# Reshaping a nanobody interface against a cystatin domain

The starting design was a nanobody (VHH) of 120 residues, set against a cystatin domain-containing protein from the IRL clade. It met the target with both its CDR loops and one face of its framework. All structures and outcomes described here were computed, and none was measured in an experiment.

Target sequence: MKFQTLILLTLLLIASVSARKLSSPQAGGYSPIEDINDSHVIEIANFAVTQYDKQSGAKLKLNKVIKGESQVVAGTNYHLTLSAGEGSVSKIYEAVVYEKLWLHFRNLTSFEPAQA

Starting nanobody: EVQLVESGGGVVQPGRSLRLSCAASGFTLSDYFMHWVRQAPGKGLEWIGNITDDGDTYYNPSLKSLVTISRDDSTNTLYLQMNSLRAEDTAIYYCAREGEDPFAQGFDYWGKGTLVTVSS

This is the structural model for those sequences.
């Protein structure tokens, strides 16, 4: 085995492993949404309520977004705390929506009443 | 084998422009959706935007007027042009490759990052 060949193979292996480790934030954690009144955040919240109504037969209307977090993946996960209700009755809900903007894709992953 | 190497970061004054580069090896850039993501000190990741395999670009709505993504297929290099830099643009900037499975939520490869510091 030539010494230069072993060194080159070792360097290639180390570079490959090191590159994956050093390049490796697969996904970030959730971070607070600074402007919960941002028009896109409101759009996601309305999507969540509309999808829940379609799936459950409910007739909720969004009142407001109370707070939210987002997570950068290949796409964006939104975790929203929102107020929605029917008529004068309103409740607080936790919704999770996944969005890929460049595919015009949204999916409601979870929609549940907030714990009392 | 697959590598993404960002460069062009440094210390710049507010109001200036900066172009970052991401050199790709081990794959052809135009076969993948490529992204720029940044992380400011003490904050989470912020998606900047992407370029699709067809060359269409999509941007974080809060950054749309400040950034431009492009690529040069002949050099296999991705670019991020940033204009009118502000102190809040101080961050480590990463390029990232979107995996081929549209239902997987992770980027399959990331660069090491390049630090941009905006200060006087």
């Amino acid at each position: 085995m030539k010494f230069q060949t072993l060194i080159l193979l070792t360097l290639l292996l180390i570079a490959s492993v090191s590159a994956r480790k050093l390049s490796s934030p697969q996904a970030g954690g959730y971070s607070p949404i600074e402007d919960i009144n941002d028009s896109h955040v409101i759009e996601i919240a309305n999507f969540a309520v509309t999808q829940y109504d379609k799936q459950s037969g409910a007739k909720l209307k969004l009142n407001k977004v109370i707070k939210g977090e987002s997570q950068v993946v290949a796409g964006t996960n939104y975790h929203l705390t929102l107020s929605a209700g029917e008529g004068s009755v309103s409740k607080i809900y936790e919704a999770v929506v996944y969005e890929k903007l460049w595919l015009h894709f949204r999916n409601l992953t979870s929609f549940e009443p907030a714990q009392a | 084998e697959v590598q993404l190497v960002e460069s062009g970061g440094g210390v710049v004054q507010p109001g200036r422009s900066l172009r970052l580069s991401c050199a790709a090896s081990g794959f052809t850039l135009s076969d993948y959706f490529m992204h720029w993501v940044r992380q400011a000190p003490g904050k989470g990741l912020e998606w900047i935007g992407n370029i699709t395999d067809d060359g269409d670009t999509y941007y974080n709505p809060s950054l749309k007027s400040l950034v431009t993504i492009s690529r040069d297929d002949s050099t296999n290099t991705l670019y991020l042009q940033m204009n009118s830099l502000r102190a809040e643009d101080t961050a480590i900037y990463y390029c990232a490759r979107e995996g081929e499975d549209p239902f997987a939520q992770g980027f399959d490869y990331w660069g090491k990052g390049t630090l941009v510091t905006v200060s006087s």

Numbering runs sequentially along each chain and follows no antibody scheme. Target W102 lay among binder F33, H35, W47, N50, Y58 and E98. Binder V37, L45 and W47 covered target V72, while Q105 and F107 of CDR3 met the neighbouring V73 and A74. Elsewhere, binder W110 rested on target S24 and P25, binder Y109 leaned on target R20, and binder K43 formed a salt bridge with target E34.

Each step was compared with the baseline, meaning the best design up to that point.

## The surfaces around target W102 and V73

Step 1 introduced E98Y into CDR3, and the variant ranked worse. The glutamate had touched target A74 and W102, formed a salt bridge with K100 and hydrogen bonded to W102. With tyrosine, the binder could not be placed reliably. A bulky, neutral ring probably could not replace a carboxylate suited to both a lysine and a tryptophan, and E98 stayed.

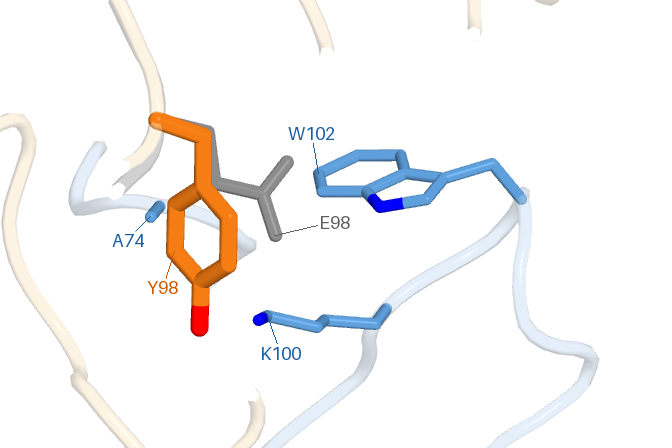
E98Y is laid onto the earlier pose beside target A74, K100 and W102, with the old side chain gray, the new one orange and target residues blue. Each close-up shows one of several predicted models, with close polar atoms joined by dashes; the text follows the consensus of the predictions, so the two can differ.

In step 2, Q105M came out behind in the prediction. Binder Q105 had lain against target V73 and Y98, with a hydrogen bond to N77 and a backbone-to-backbone bond to A74. Methionine has a similar reach but lacks the polar amide, which may have mattered, although the variant gave no dependable pose to inspect.

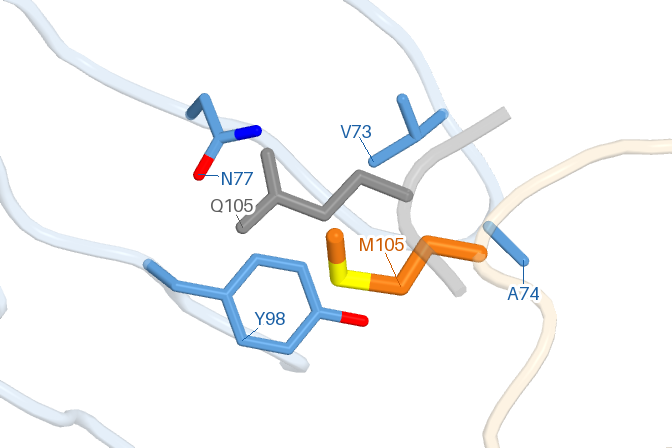
Q105M is shown with target V73, A74, N77 and Y98.

Step 3 tried Y58F in CDR2, which ranked about level with the baseline. Both rings rested on target W102, suggesting that the tyrosine hydroxyl contributed little there. The mutation was not carried forward.

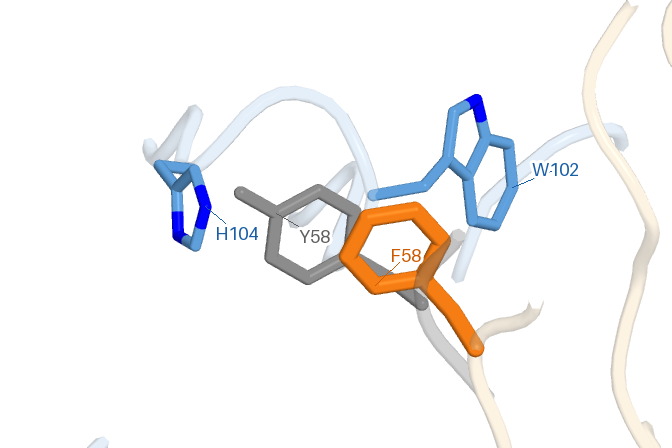
Y58F appears beside target W102 and H104.

Step 4 returned to CDR3 with Q105W, which was predicted to diminish binding. No trustworthy pose emerged to replace the glutamine's contacts with target V73, A74, N77 and Y98. A broad, rigid indole may have fitted poorly where a slender polar chain had lain. The starting design remained the baseline.

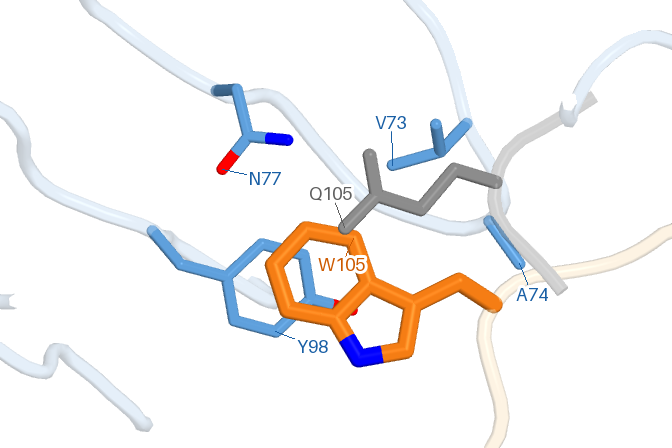
Q105W is drawn among target V73, A74, N77 and Y98.

Step 5 combined T52I in CDR2 with E100P in CDR3, and the pair ranked better. Binder T52 had made no consistent target contact, whereas isoleucine reached W102, plausibly adding hydrophobic cover to the indole. Binder position 100 had no steady contact before or after, though proline could have stiffened the loop. Neither mutation was tested alone, so the gain could not be assigned to either. Both entered the baseline.

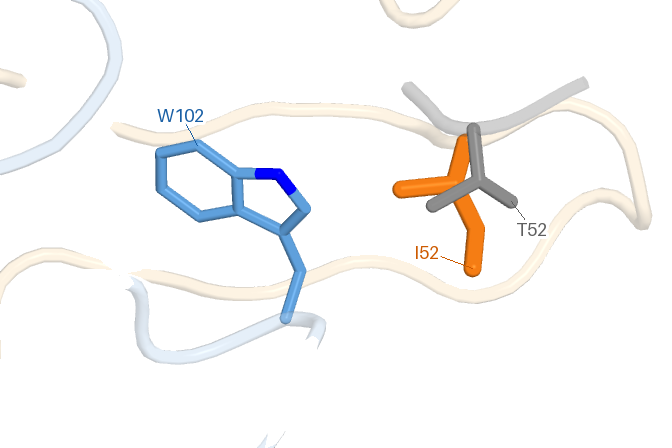
T52I is shown next to target W102.

With Q105Y, step 6 fell behind this new baseline in the prediction. The glutamine had sat against target V73 and Y98, but the tyrosine variant's placement was uncertain. Together with the tryptophan result, this suggested that the site disfavored aromatic rings, even one carrying a hydroxyl.

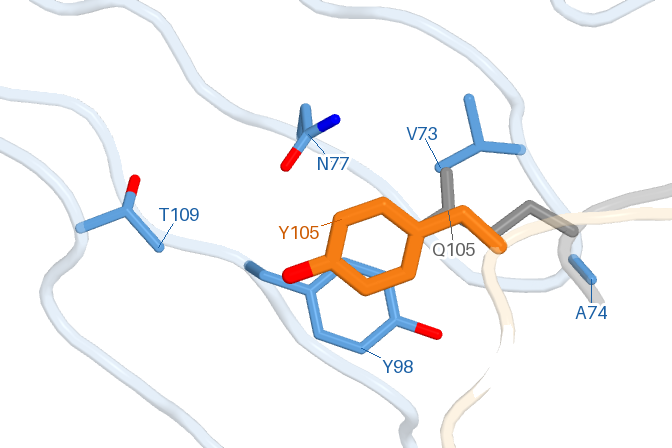
Q105Y appears with target V73, A74, N77, Y98 and T109.

Step 7 made the CDR3 mutation P102Q and left the ranking essentially unchanged. Either residue hydrogen bonded to target K100 through its backbone, an interaction that need not depend on the side chain. The binder shifted and its A104 gained a backbone bond to K100, but this brought no net advantage, and proline was retained.

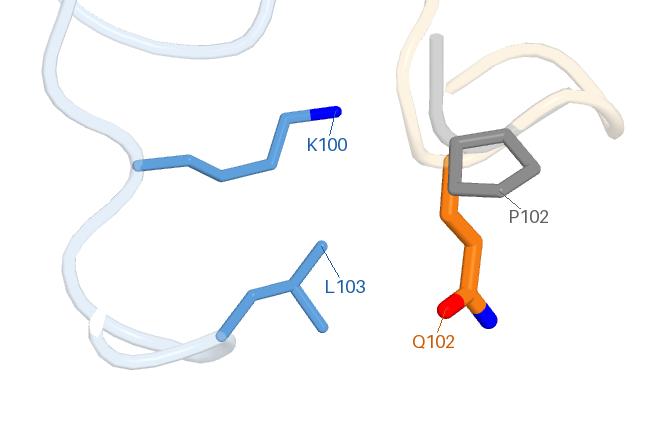
P102Q is drawn near target K100 and L103.

Step 8 paired F33H in CDR1 with D108T in CDR3, and the result was roughly a tie. In an altered pose, histidine only grazed target W102, against which phenylalanine had rested. Threonine brushed target Q26, whereas aspartate had lacked a regular partner. The effects may have been small or may have cancelled, and neither mutation was kept.

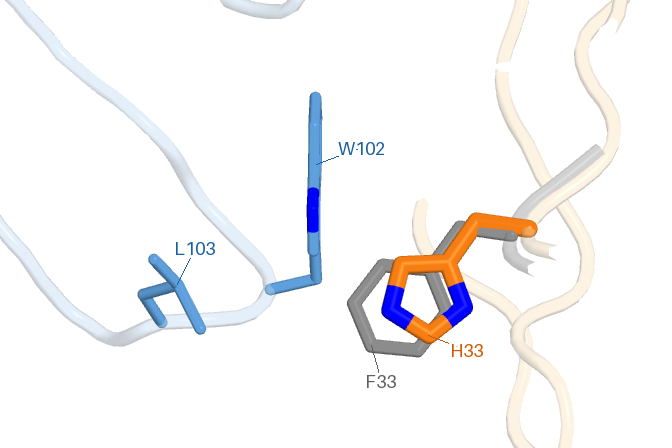
F33H is shown with target W102 and L103.

## CDR3 beside target V73 and A74

In step 9, G106D was predicted to boost binding. Glycine and aspartate each made only marginal contact with target A74, so the contacts did not explain the gain. Replacing a flexible glycine may have restricted the loop to more useful shapes. D106 joined the baseline.

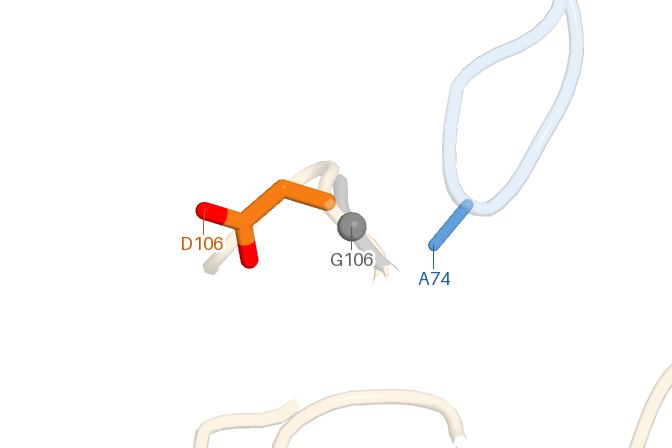
G106D appears beside target A74.

Step 10 introduced Q105R, which came out ahead in the prediction and was adopted. Arginine preserved the contacts with target V73 and Y98 and the backbone bond to A74. The glutamine's hydrogen bond to N77 was already absent in this baseline, and arginine gained no new partner. One reading, consistent with the methionine and aromatic variants, was that the site preferred a flexible chain with a polar tip, although those variants had been tested on earlier baselines.

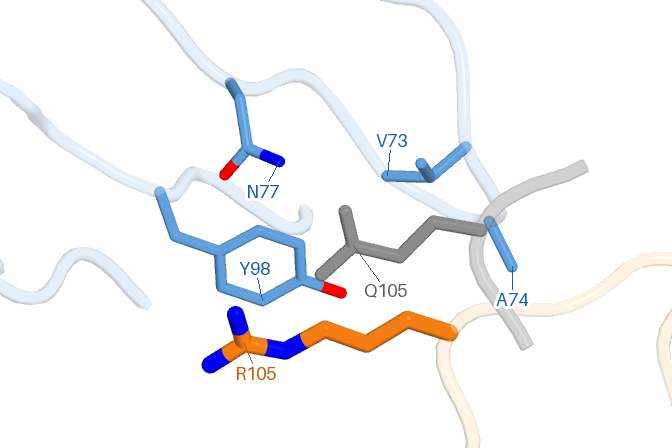
Q105R is drawn with target V73, A74, N77 and Y98.

Step 11 tested G99D, with no appreciable change in rank. Neither residue engaged the target in a sustained way. The substitution that had helped at binder position 106 thus offered nothing at this point in the same loop, and G99 stayed.

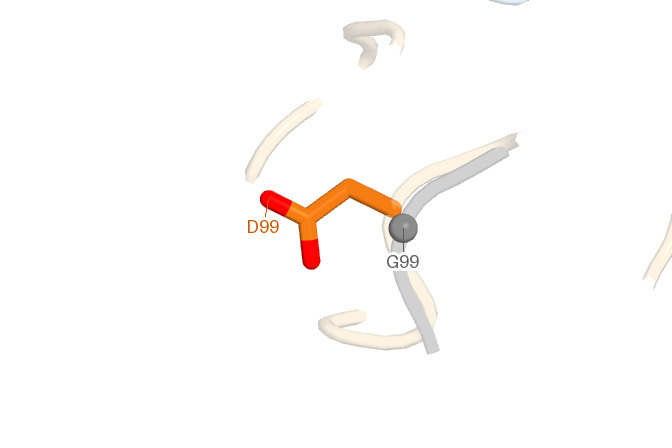
G99D is shown with the old binder laid onto the new pose and no target residue close enough to draw.

At step 12, D108R ranked far worse. The aspartate had held no steady target contact, yet the arginine variant could not be positioned with confidence, so no lost contact of D108 accounted for the drop. Threonine had been tolerated here alongside F33H, which pointed tentatively to arginine's positive charge or bulk as the difficulty.

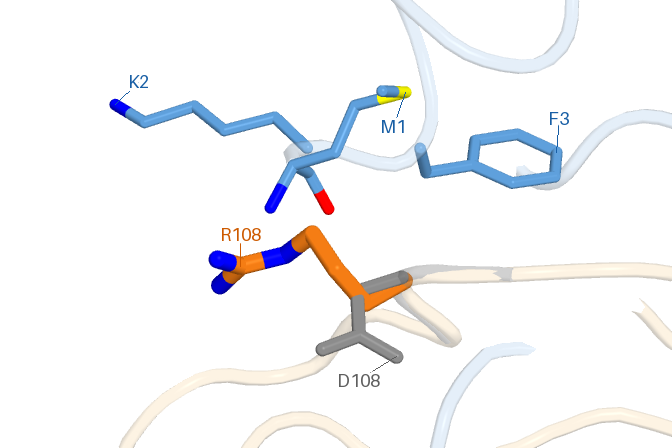
D108R is laid onto the earlier pose, with target M1, K2 and F3.

Step 13 brought F107H and Y109I together, and they came out behind in the prediction. Binder F107 had spanned target V73 and A74, but histidine kept only A74 as the pose moved. Binder Y109 by now had no lasting target contact, and neither did isoleucine. Reduced hydrophobic cover of V73 was a plausible cause, though the pairing left this unresolved. Both mutations were dropped.

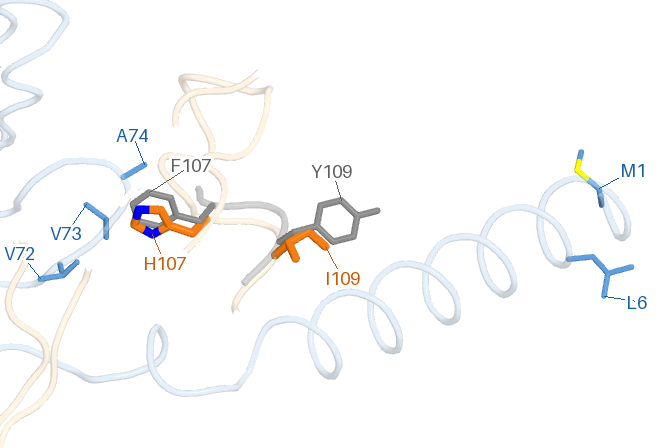
F107H and Y109I appear with target M1, L6, V72, V73 and A74.

## The CDR2 and CDR3 sides of the interface

Step 14 made Y59G in CDR2, which ranked better and became part of the baseline. Position 59 only skimmed target L101 before and after, but binder K64 gained a salt bridge with target D38. Removing the ring and loosening the backbone may have let the adjoining segment settle nearer the target, an indirect benefit.

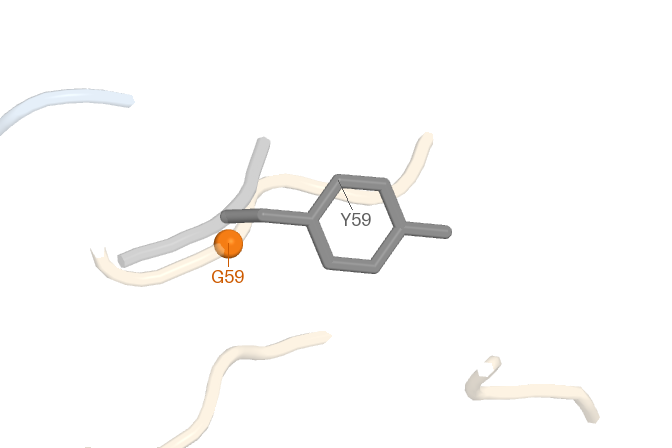
Y59G is shown with no target residue near enough to be drawn.

Step 15 combined Y58R with R105M and was predicted to diminish binding sharply. Binder R58 still met target W102, and M105 retained the contacts with V73 and Y98 and the backbone bond to A74. However, the pose changed, separating binder I52 from target W102 and binder E98 from target A74. The cost may therefore have arisen away from the mutated sites. It could not be divided between the mutations, and neither was retained.

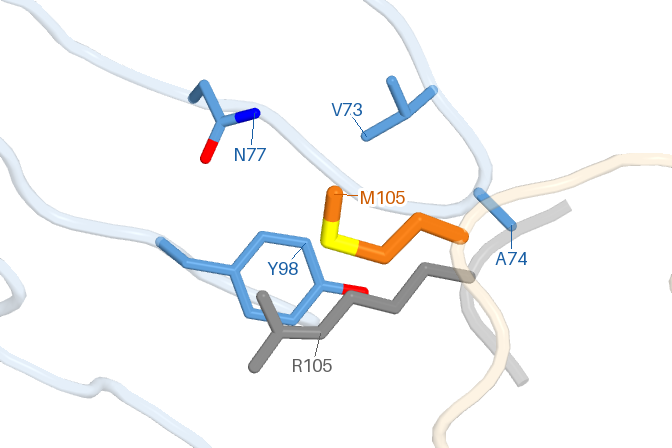
R105M is drawn with target V73, A74, N77 and Y98, with the old binder laid onto the new pose.

In step 16, F107Q came out far behind in the prediction. Like histidine, glutamine stayed against target A74 but lost V73. The repositioned binder gained a backbone hydrogen bond from its G44 to target S31 and a salt bridge from its K64 to target D35, which did not make up the difference. This single mutation strengthened the inference that the nonpolar V73 and A74 patch favored a hydrophobic partner.

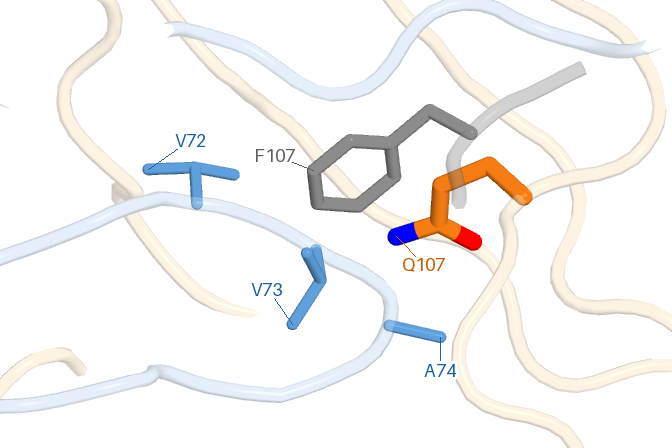
F107Q appears beside target V72, V73 and A74.

## The interface as a whole

The best design was the baseline established in step 14, carrying T52I, Y59G, E100P, Q105R and G106D. It ranked far better than the start, and its interface was predicted with confidence.

Final nanobody: EVQLVESGGGVVQPGRSLRLSCAASGFTLSDYFMHWVRQAPGKGLEWIGNIIDDGDTYGNPSLKSLVTISRDDSTNTLYLQMNSLRAEDTAIYYCAREGPDPFARDFDYWGKGTLVTVSS

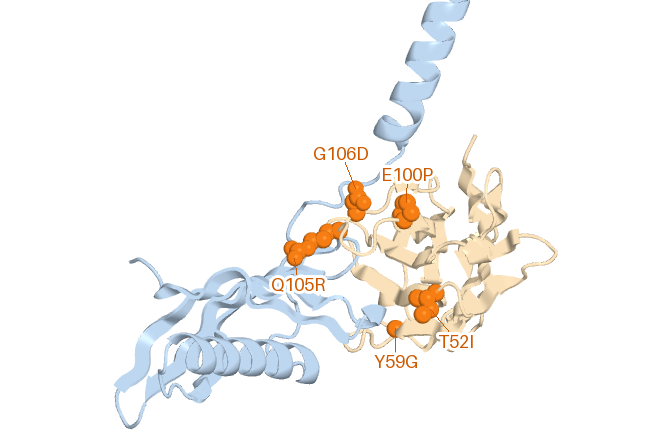
The final complex is shown with the target pale blue, the binder pale orange and side chains that differ from the start as orange spheres.

The predictions favored a binder that surrounded target W102 with largely aromatic and hydrophobic side chains, here F33, H35, W47, N50, I52 and Y58, with phenylalanine serving about equally well at 58. Binder E98 supplied a carboxylate that linked target W102 and K100. In the framework, V37, L45 and W47 covered target V72, Y94 and W110 met target P25, and S62 and K64 paired with target D38, though none of these framework positions was varied.

Along target V73 and A74, the preferred binder residues were a hydrophobic ring at 107 and a long, flexible, polar-tipped chain at 105, with arginine the best of those tried. Aspartate at 106 and glycine at 59 were favored despite scant direct contact, and proline at 100 was favored in combination with isoleucine at 52.

The predictions argued against tyrosine at binder position 98, methionine or large aromatics at 105, polar replacements at 107 and arginine at 108. They also suggested keeping the cover over target V73 and W102 intact, since new polar contacts in a shifted pose did not by themselves ensure a better rank.